The target was a phenylalanine-tRNA ligase from flowering plants (Mesangiospermae), the enzyme that attaches phenylalanine to its tRNA. The sequence used may represent a single domain.

Target sequence: MLGFLVCMFGLQSLSLQFPQCYKDMSFWISDSFTENNLCEVVRGIAGDLAEEVRLIDNFTDKKGMTSHCYRIAYRSMERSLTNNEINQLQESVRETVQTKLNVVLR

Starting antibody Fv: VH: QVQLVQSGAEVKKPGASVKVSCKASGYTFTSYSIHWVRQAPGQGLEWMGYILPFIGYASYHQNFKDRVTMTRDTSISTAYMELSRLRSDDTAVYYCARYRIIDGVRSGFDIWGQGTTVTVSS VL: DIVMSQSPSSLSASVGDRVTITCKSSQSLYDSQKNKNQLAWYQQKPGKSPKLLIYWASTLESGVPDRFSGSGSGTDFTLTISSLQPEDFATYYCQQYYKGKTFGQGTKLEIK

Computed backbone of the complex, before any changes:
């Protein structure tokens, strides 16, 4: 299940002029967490700038707490995104998953 | 020379709306989120929400989500906060603040506007 | 919301005193992926906007005098002014940015 595509947003880009930038986030999931809701958060914040979300790691600790790590691919069809822009998107996603999806950032 | 300059003081009646502007200069407006924080007289600081100027996404604290709208105009590097259905307990100083991220890590509000006093009285 | 509790609510002190202000959060503020405590300290003088003093619990903001220092981790944090100056009489706020944004209620530092 590692590297499993969780969601893909819009049509696959045919342009190779601008590189994808990957950002990972990890959190302890809750009983109410769903990957569909994660995709809604990512799409709601980043719109067409987020191309896909993949589950790249999971594990359950000795206390029974489950951690997931997701990779988000960011890219604009029109230009290269700056580090500041990508960081703002990623931190908005991280903050929103904490508040709306009731997860604990790891 | 990095600064946020806000619109002037406002006096409003209960039930009205207020729209406060926050003009950025000295930095790339679209590279930082803009947050809004208010302070009632003699009280502490209350976070209201933020906007990502480059895409226009806004997120609101639950206490305000039904009455607040945050927007921006990137052509003039200006963020806006509009609060509707004003009540007397909305009397406060309203601040905009730039949120800084250093090397992908959140680091707080490094630049604040001067504040906009909004008085709601009957 | 994460609740931020400051202590004391007010404090009288003299120039040259060592001052300590504490801040407790209802949840840990440690982001293990970024290896940072997501806590800041602000100074606010009457009629002025807040000024960032310290971020990541212990990192001094550029241009802030080194008599200010921050310490702590997880849920317990401290702001220390090692030798109080006349310009340090103000209200001080802690603020978490781990989950949402929450300010402590403030600590008013007054001249004795």
């Amino acid at each position: 299940m590692l590297g499993f595509l969780v969601c893909m947003f819009g049509l696959q880009s045919l342009s190779l002029q601008f590189p994808q930038c990957y950002k990972d986030m990890s959190f302890w999931i809750s009983d109410s967490f769903t990957e569909n809701n994660l995709c809604e958060v990512v799409r709601g914040i980043a719109g067409d700038l987020a191309e896909e979300v993949r589950l790249i790691d999971n594990f359950t600790d000795k206390k029974g707490m489950t951690s997931h790590c997701y990779r988000i691919a960011y890219r604009s069809m029109e230009r290269s995104l700056t580090n500041n822009e990508i960081n703002q998107l990623q931190e908005s996603v991280r903050e929103t998953v904490q508040t709306k999806l009731n997860v604990v950032l790891r | 020379q990095v600064q946020l300059v806000q619109s002037g003081a406002e006096v409003k009646k209960p039930g009205a709306s207020v729209k406060v502007s926050c003009k950025a200069s000295g930095y790339t407006f679209t590279s930082y989120s803009i947050h809004w924080v208010r302070q009632a007289p003699g009280q502490g600081l209350e976070w209201m929400g933020y906007i990502l100027p480059f895409i226009g996404y806004a997120s609101y604290h639950q206490n305000f989500k039904d009455r607040v709208t945050m927007t921006r105009d990137t052509s003039i590097s200006t963020a806006y906060m509009e609060l509707s259905r004003l009540r007397s307990d909305d009397t406060a100083v309203y601040y905009c603040a730039r949120y800084r991220i250093i090397d992908g890590v959140r680091s707080g509000f490094d630049i604040w506007g001067q504040g906009t006093t909004v008085t709601v009285s009957s | 919301d994460i609740v931020m509790s400051q202590s004391p609510s007010s404090l009288s002190a003299s120039v040259g005193d060592r001052v300590t202000i504490t801040c407790k959060s209802s949840q840990s503020l440690y982001d293990s992926q970024k290896n940072k405590n997501q806590l800041a300290w602000y100074q606010q003088k009457p009629g002025k906007s807040p000024k960032l003093l310290i971020y990541w619990a212990s990192t001094l903001e550029s241009g802030v005098p080194d008599r200010f220092s921050g310490s702590g981790s997880g849920t317990d944090f401290t702001l220390t002014i090692s030798s109080l100056q006349p310009e340090d009489f103000a209200t001080y706020y802690c603020q978490q940015y781990y989950k949402g944004k929450t300010f402590g209620q403030g600590t008013k530092l007054e001249i004795k």

The site centred on a target helix running from N84 to T99. Around it lay a largely nonpolar patch (G44, I45, A46 and L49), the strand residues D24 and M25, and the terminal L105 and R106. Numbering is sequential along each chain; binder residues are marked VH or VL, and unmarked residues belong to the target. All structures and binding effects described here were predicted computationally, and none was measured by experiment.

## Trial 1: VH L52Y

The starting design served as the initial baseline. In its CDR-H2, VH L52, which rested against Q88, was changed to tyrosine. The mutation was predicted to be harmless but brought no gain, and was not kept. The tyrosine lay against Q88 and L89 and hydrogen-bonded to the E85 backbone. Neighbouring contacts shifted, however, and the loss of those between VH S31 and N84 and between VH F54 and L89 may have offset the additions.

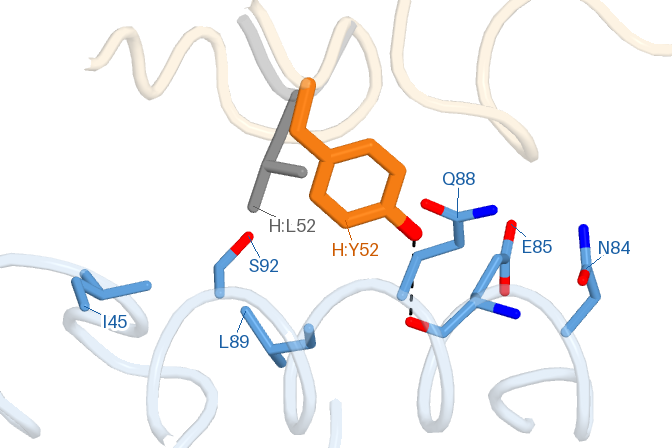
VH L52Y near target E85, Q88 and L89, with the old side chain in gray, the new one in orange and target residues in blue. Only one of the repeated predictions is pictured each time, with dashes for its possible hydrogen bonds; some don't hold up in repeat predictions, and the text doesn't count them.

## Trial 2: VL K99H and G100H

Histidines replaced two CDR-L3 residues: VL K99, which lay along Q98 and T99, and VL G100, which only grazed E95. The pair was predicted to be harmful and was discarded. The complex could not be modelled reliably, so contacts offered no explanation, and neither mutation could be singled out.

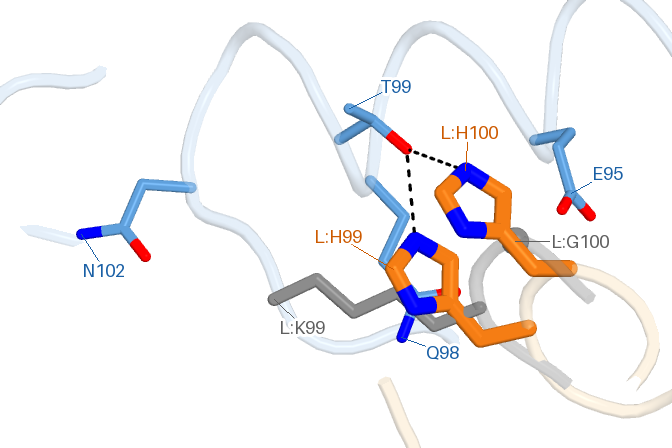
VL K99H and G100H with target E95, Q98, T99 and N102.

## Trial 3: VL D31E

VL D31 in CDR-L1, which formed a salt bridge with R94, was lengthened to glutamate. This was predicted to be harmful, and aspartate stayed. No dependable binding geometry emerged. Since the charge was conserved, the result suggested that the shorter reach of aspartate mattered beside R94.

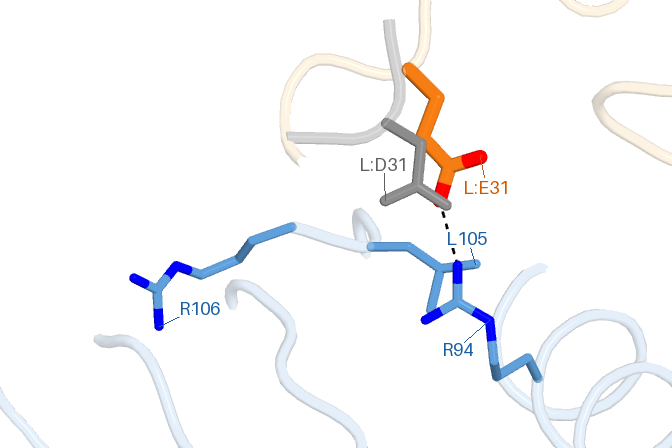
VL D31E with target R94, L105 and R106.

## Trial 4: VH S31D

In CDR-H1, VH S31 sat against N84 at the start of the helix and was replaced by aspartate. Predicted to be helpful, the mutation entered the baseline. The aspartate kept that contact and added hydrogen bonds to N84 and, through its backbone, to Q88, although VH F54 lost touch with L49. A carboxylate readily accepts hydrogen bonds from an asparagine amide, which probably secured this end of the interface.

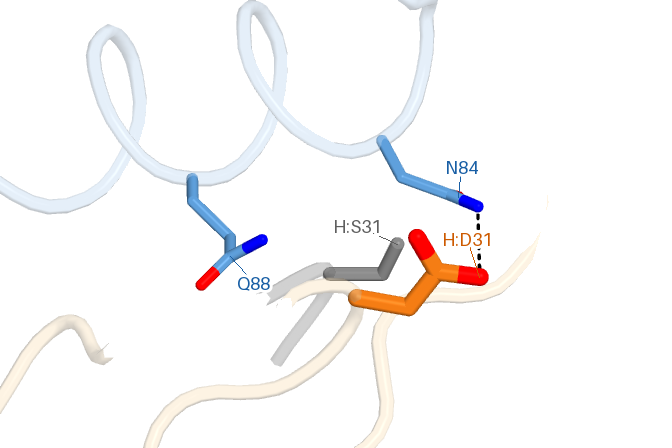
VH S31D with target N84 and Q88.

## Trial 5: VL Q38K

VL Q38 in CDR-L1, which had no persistent contact with the target, became lysine. The change was predicted to be harmless, with no advantage, and the baseline stood. The lysine formed a salt bridge with E91 but also approached the positive R94, while VH R106 lost its own bridge to E91. One cation appeared simply to have displaced another.

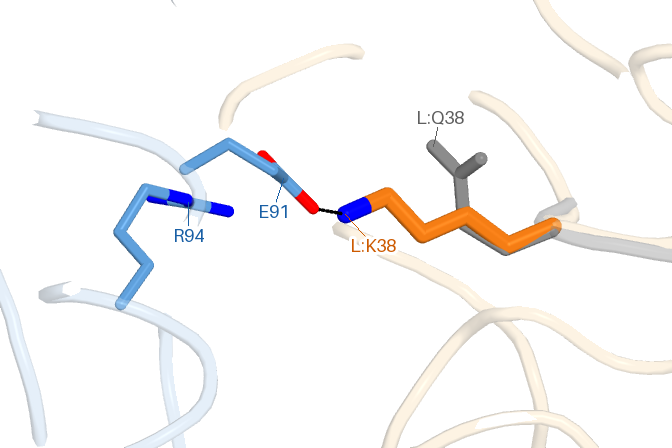
VL Q38K with target E91 and R94.

## Trial 6: VH L52K and VL G100A

Lysine replaced VH L52, which touched Q88, and alanine replaced VL G100, at the fringe of E95. Together they were predicted to be very harmful, and both were dropped. There was no reliable model of the complex. Burying a charge against the helix was a plausible cause, but this trial could not exclude a cost from losing the flexible glycine.

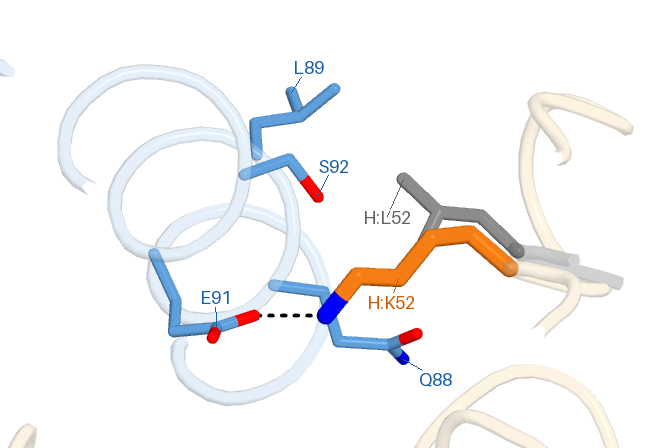
VH L52K with target Q88, L89, E91 and S92.

## Trial 7: VH F54R and VL K99S

VH F54 in CDR-H2, whose ring lay against E85, Q88 and L89, became arginine, while VL K99, beside Q98 and T99, became serine. This combination was predicted to be strongly harmful and was rejected. The binder could not be placed with confidence. Exchanging an aromatic ring for a charge next to L89 may have removed important nonpolar packing, although the shortened VL side chain could also have contributed.

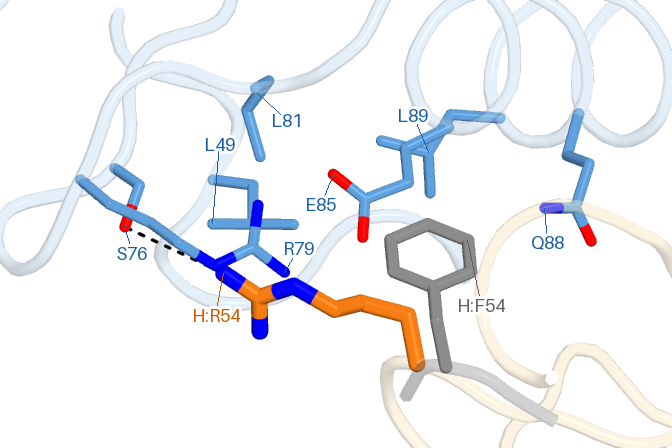
VH F54R with target L49, R79, E85, Q88 and L89.

## Trial 8: VH Y57A and VL K99L

VH Y57 in CDR-H2, which covered G44 and I45, was cut back to alanine, and VL K99, against Q98 and T99, became leucine. The pair was predicted to be helpful, and both were carried forward. The alanine only brushed I45, while the leucine retained Q98 and T99, suggesting that those contacts needed a hydrocarbon chain more than a charge. The contacts did not explain the gain or show which mutation supplied it.

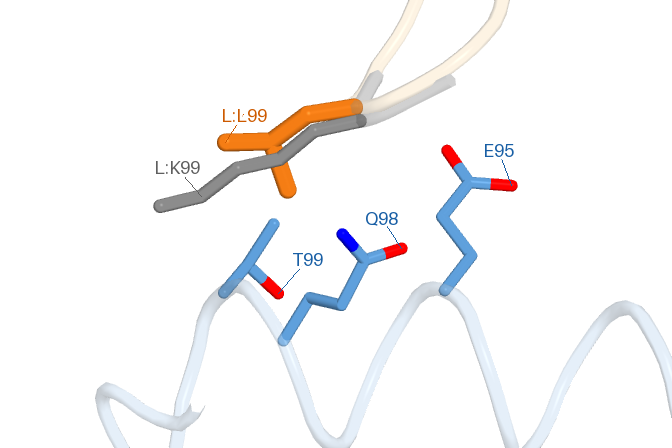
VL K99L with target E95, Q98 and T99.

## Trial 9: VH A57Y

VH A57, in marginal contact with I45, was returned to tyrosine while VL L99 was retained. The reversal was predicted to be harmful, so alanine remained. The tyrosine again rested on I45, yet this isolated comparison favored the smaller residue. The ring perhaps carried a cost in strain or desolvation that its contact did not repay.

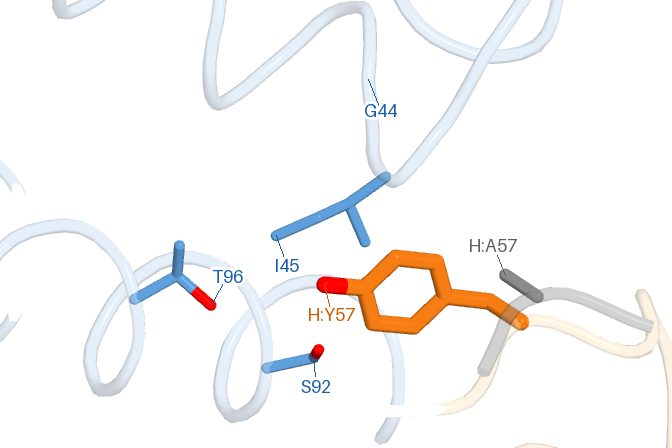
VH A57Y with target G44, I45, S92 and T96.

## Trial 10: VL G100H

VL G100, which scarcely reached E95, was changed to histidine on its own. The mutation was predicted to be harmless but no improvement, and was not adopted. The histidine lay against E95 and T99, and its backbone hydrogen-bonded to E95, without evident benefit. Its tolerance pointed to VL K99H, or the pairing of histidines, as the likelier problem in trial 2, although the baseline had since changed.

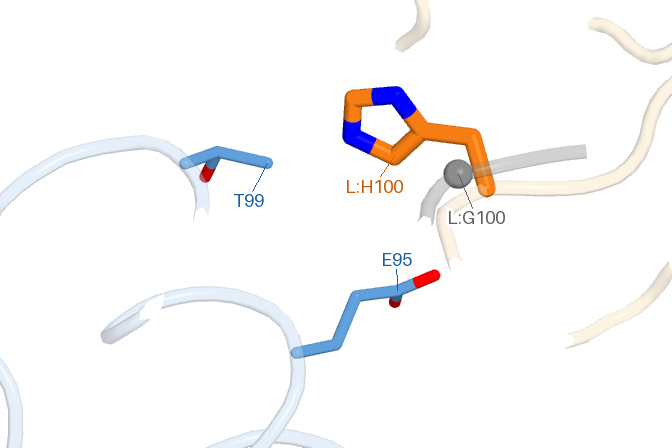
VL G100H with target E95 and T99.

## Trial 11: VL Q33K

VL Q33 in CDR-L1 hydrogen-bonded to R94 and the D24 backbone, and its main chain bonded to that of target R106. Replacing it with lysine was predicted to be harmful, and glutamine was kept. The lysine merely leaned on target R106, and nearby interactions also disappeared, including a salt bridge from VL K34 to E91. An amide can both donate and accept hydrogen bonds, whereas the lysine side chain only donates and was probably repelled by R94.

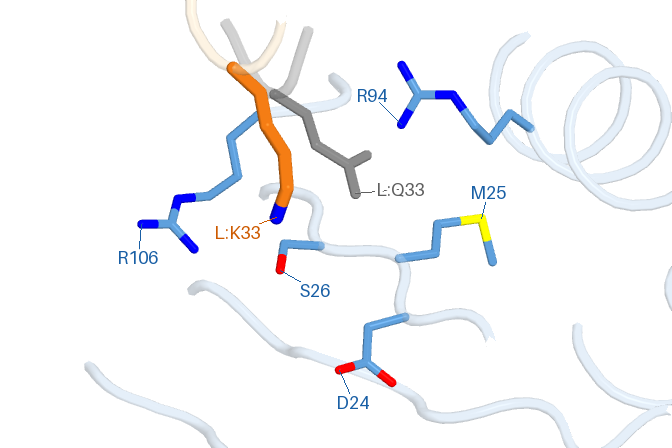
VL Q33K with target D24, R94 and R106.

## Trial 12: VH T30G and VL L99K

VH T30 in CDR-H1, whose backbone hydrogen-bonded to Q88, became glycine, and VL L99, against Q98 and T99, reverted to lysine. The two were jointly predicted to be helpful and formed the new baseline. Both positions kept their contacts. Elsewhere, VL S32 lost its hydrogen bond to the target R106 backbone and VL K34 came near R94, so contacts did not account for the gain. Glycine may have eased the loop conformation, or lysine may have suited a partly exposed position, but the effects were not separated.

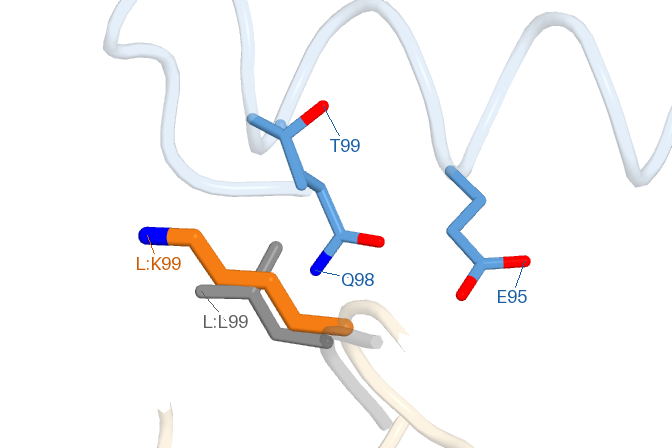
VL L99K with target E95, Q98 and T99.

## Trial 13: VL G100L

VL G100, now just within reach of T99, was replaced by leucine. This was predicted to be harmless, leaving the design about level, and glycine stayed. The leucine settled against T99. The tolerance of both leucine and histidine suggested spare room here, making VH L52K the more likely source of harm in trial 6.

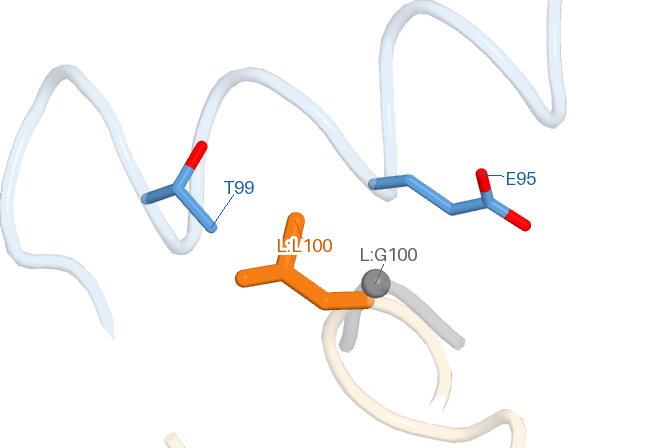
VL G100L with target E95 and T99.

## Trial 14: VH I55A and VL Q33L

Alanine replaced VH I55, which skimmed I45, A46, L49 and L89, and leucine replaced VL Q33, the hydrogen-bonding partner of R94 and the D24 backbone. The pair was predicted to be harmful and was set aside. The alanine barely reached L49, and the leucine only grazed target R94 and R106. Loss of the amide's hydrogen bonds was a likely cause, consistent with trial 11, although a cost from VH I55A remained possible.

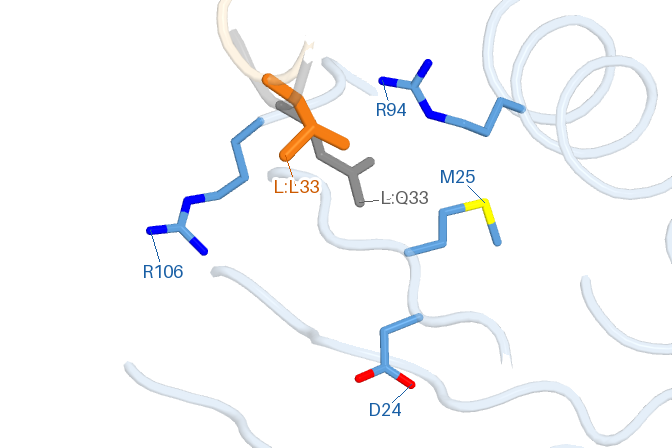
VL Q33L with target D24, M25, R94 and R106.

## Trial 15: VH S33R and F54D

VH S33, whose backbone hydrogen-bonded to Q88, became arginine, and VH F54, nestled among L49, E85, Q88 and L89, became aspartate. These mutations were predicted to be severely harmful, and the baseline was unchanged. No trustworthy complex was obtained. Aspartate would have put a negative charge beside E85 and the leucines, and arginine may have crowded the helix, but their shares were unknown.

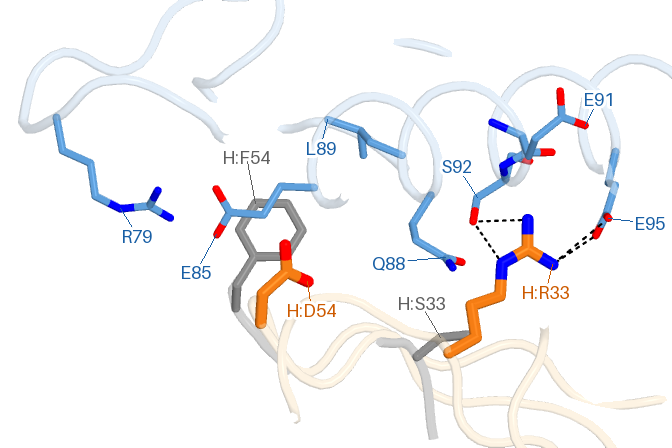
VH F54D and S33R with target E85, Q88, L89, E91 and S92.

## Trial 16: VH F54W and I55Y

VH F54, against L49, E85, Q88 and L89, was enlarged to tryptophan, and VH I55, loosely facing the nonpolar patch, to tyrosine. The enlargement was predicted to be harmful and was not retained. The tryptophan left the phenylalanine's partners for R79, and the tyrosine contacted A46. VH G30 and VH D31 lost their backbone hydrogen bonds to Q88, although others formed to Q88 and T82. The larger rings together probably exceeded the available space.

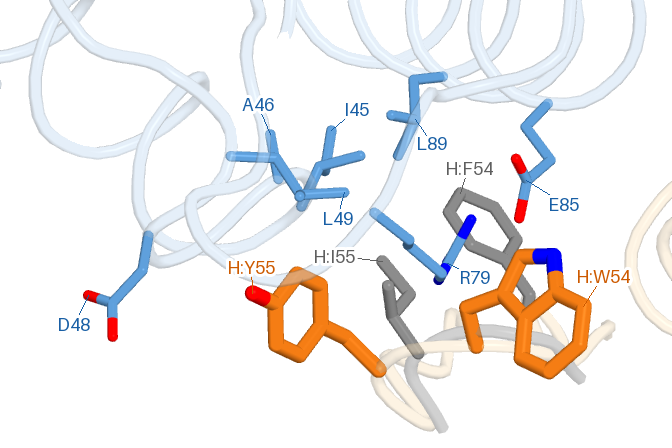
VH F54W and I55Y with target A46, L49, R79, E85 and L89.

## The resulting design and the target's preferences

The best design was the baseline set in trial 12, which was predicted to be far better than the start. It carried VH T30G, S31D and Y57A, with VL back at its starting sequence.

Final sequence: VH: QVQLVQSGAEVKKPGASVKVSCKASGYTFGDYSIHWVRQAPGQGLEWMGYILPFIGAASYHQNFKDRVTMTRDTSISTAYMELSRLRSDDTAVYYCARYRIIDGVRSGFDIWGQGTTVTVSS VL: DIVMSQSPSSLSASVGDRVTITCKSSQSLYDSQKNKNQLAWYQQKPGKSPKLLIYWASTLESGVPDRFSGSGSGTDFTLTISSLQPEDFATYYCQQYYKGKTFGQGTKLEIK

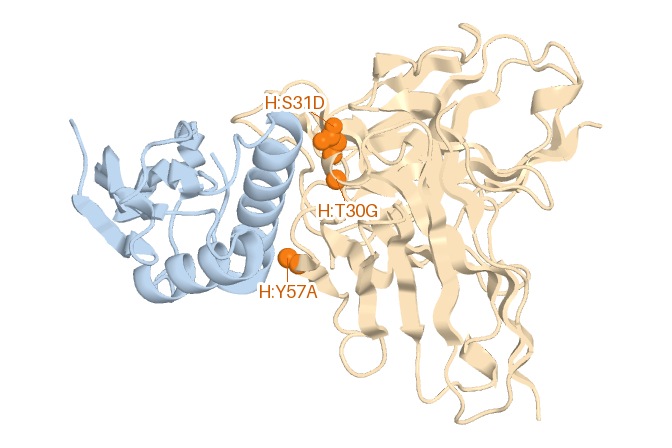
The whole final complex, with the target in pale blue, the binder in pale orange and side chains that differ from the start as orange spheres.

The predictions favored a binder that followed the length of the target helix. At its beginning, they favored aspartate at VH 31 for N84, with the backbone of VH G30, D31 and S33 hydrogen-bonding to Q88. Beside L49 and L89, they favored retaining phenylalanine at VH 54, with leucine or tyrosine at VH 52 and a small residue at VH 57. VH Y50 and I101 held the middle of the helix, while VH R106 and VL K34 paired with E91, and VL K101 with E95, although none of these was varied. Around R94, the preferred residues were a short acid at VL 31 and glutamine at VL 33. At the far end, either lysine or leucine at VL 99 covered Q98 and T99.

The predictions argued against lengthening VL D31, replacing the amide of VL Q33 or restoring tyrosine at VH 57. On the less direct evidence of paired mutations, they also disfavored charges at VH 33, 52 and 54, extra bulk across VH 54 and 55, and histidine at VL 99. Additional contacts from VL 38 or VL 100 were tolerated but brought no predicted gain in binding.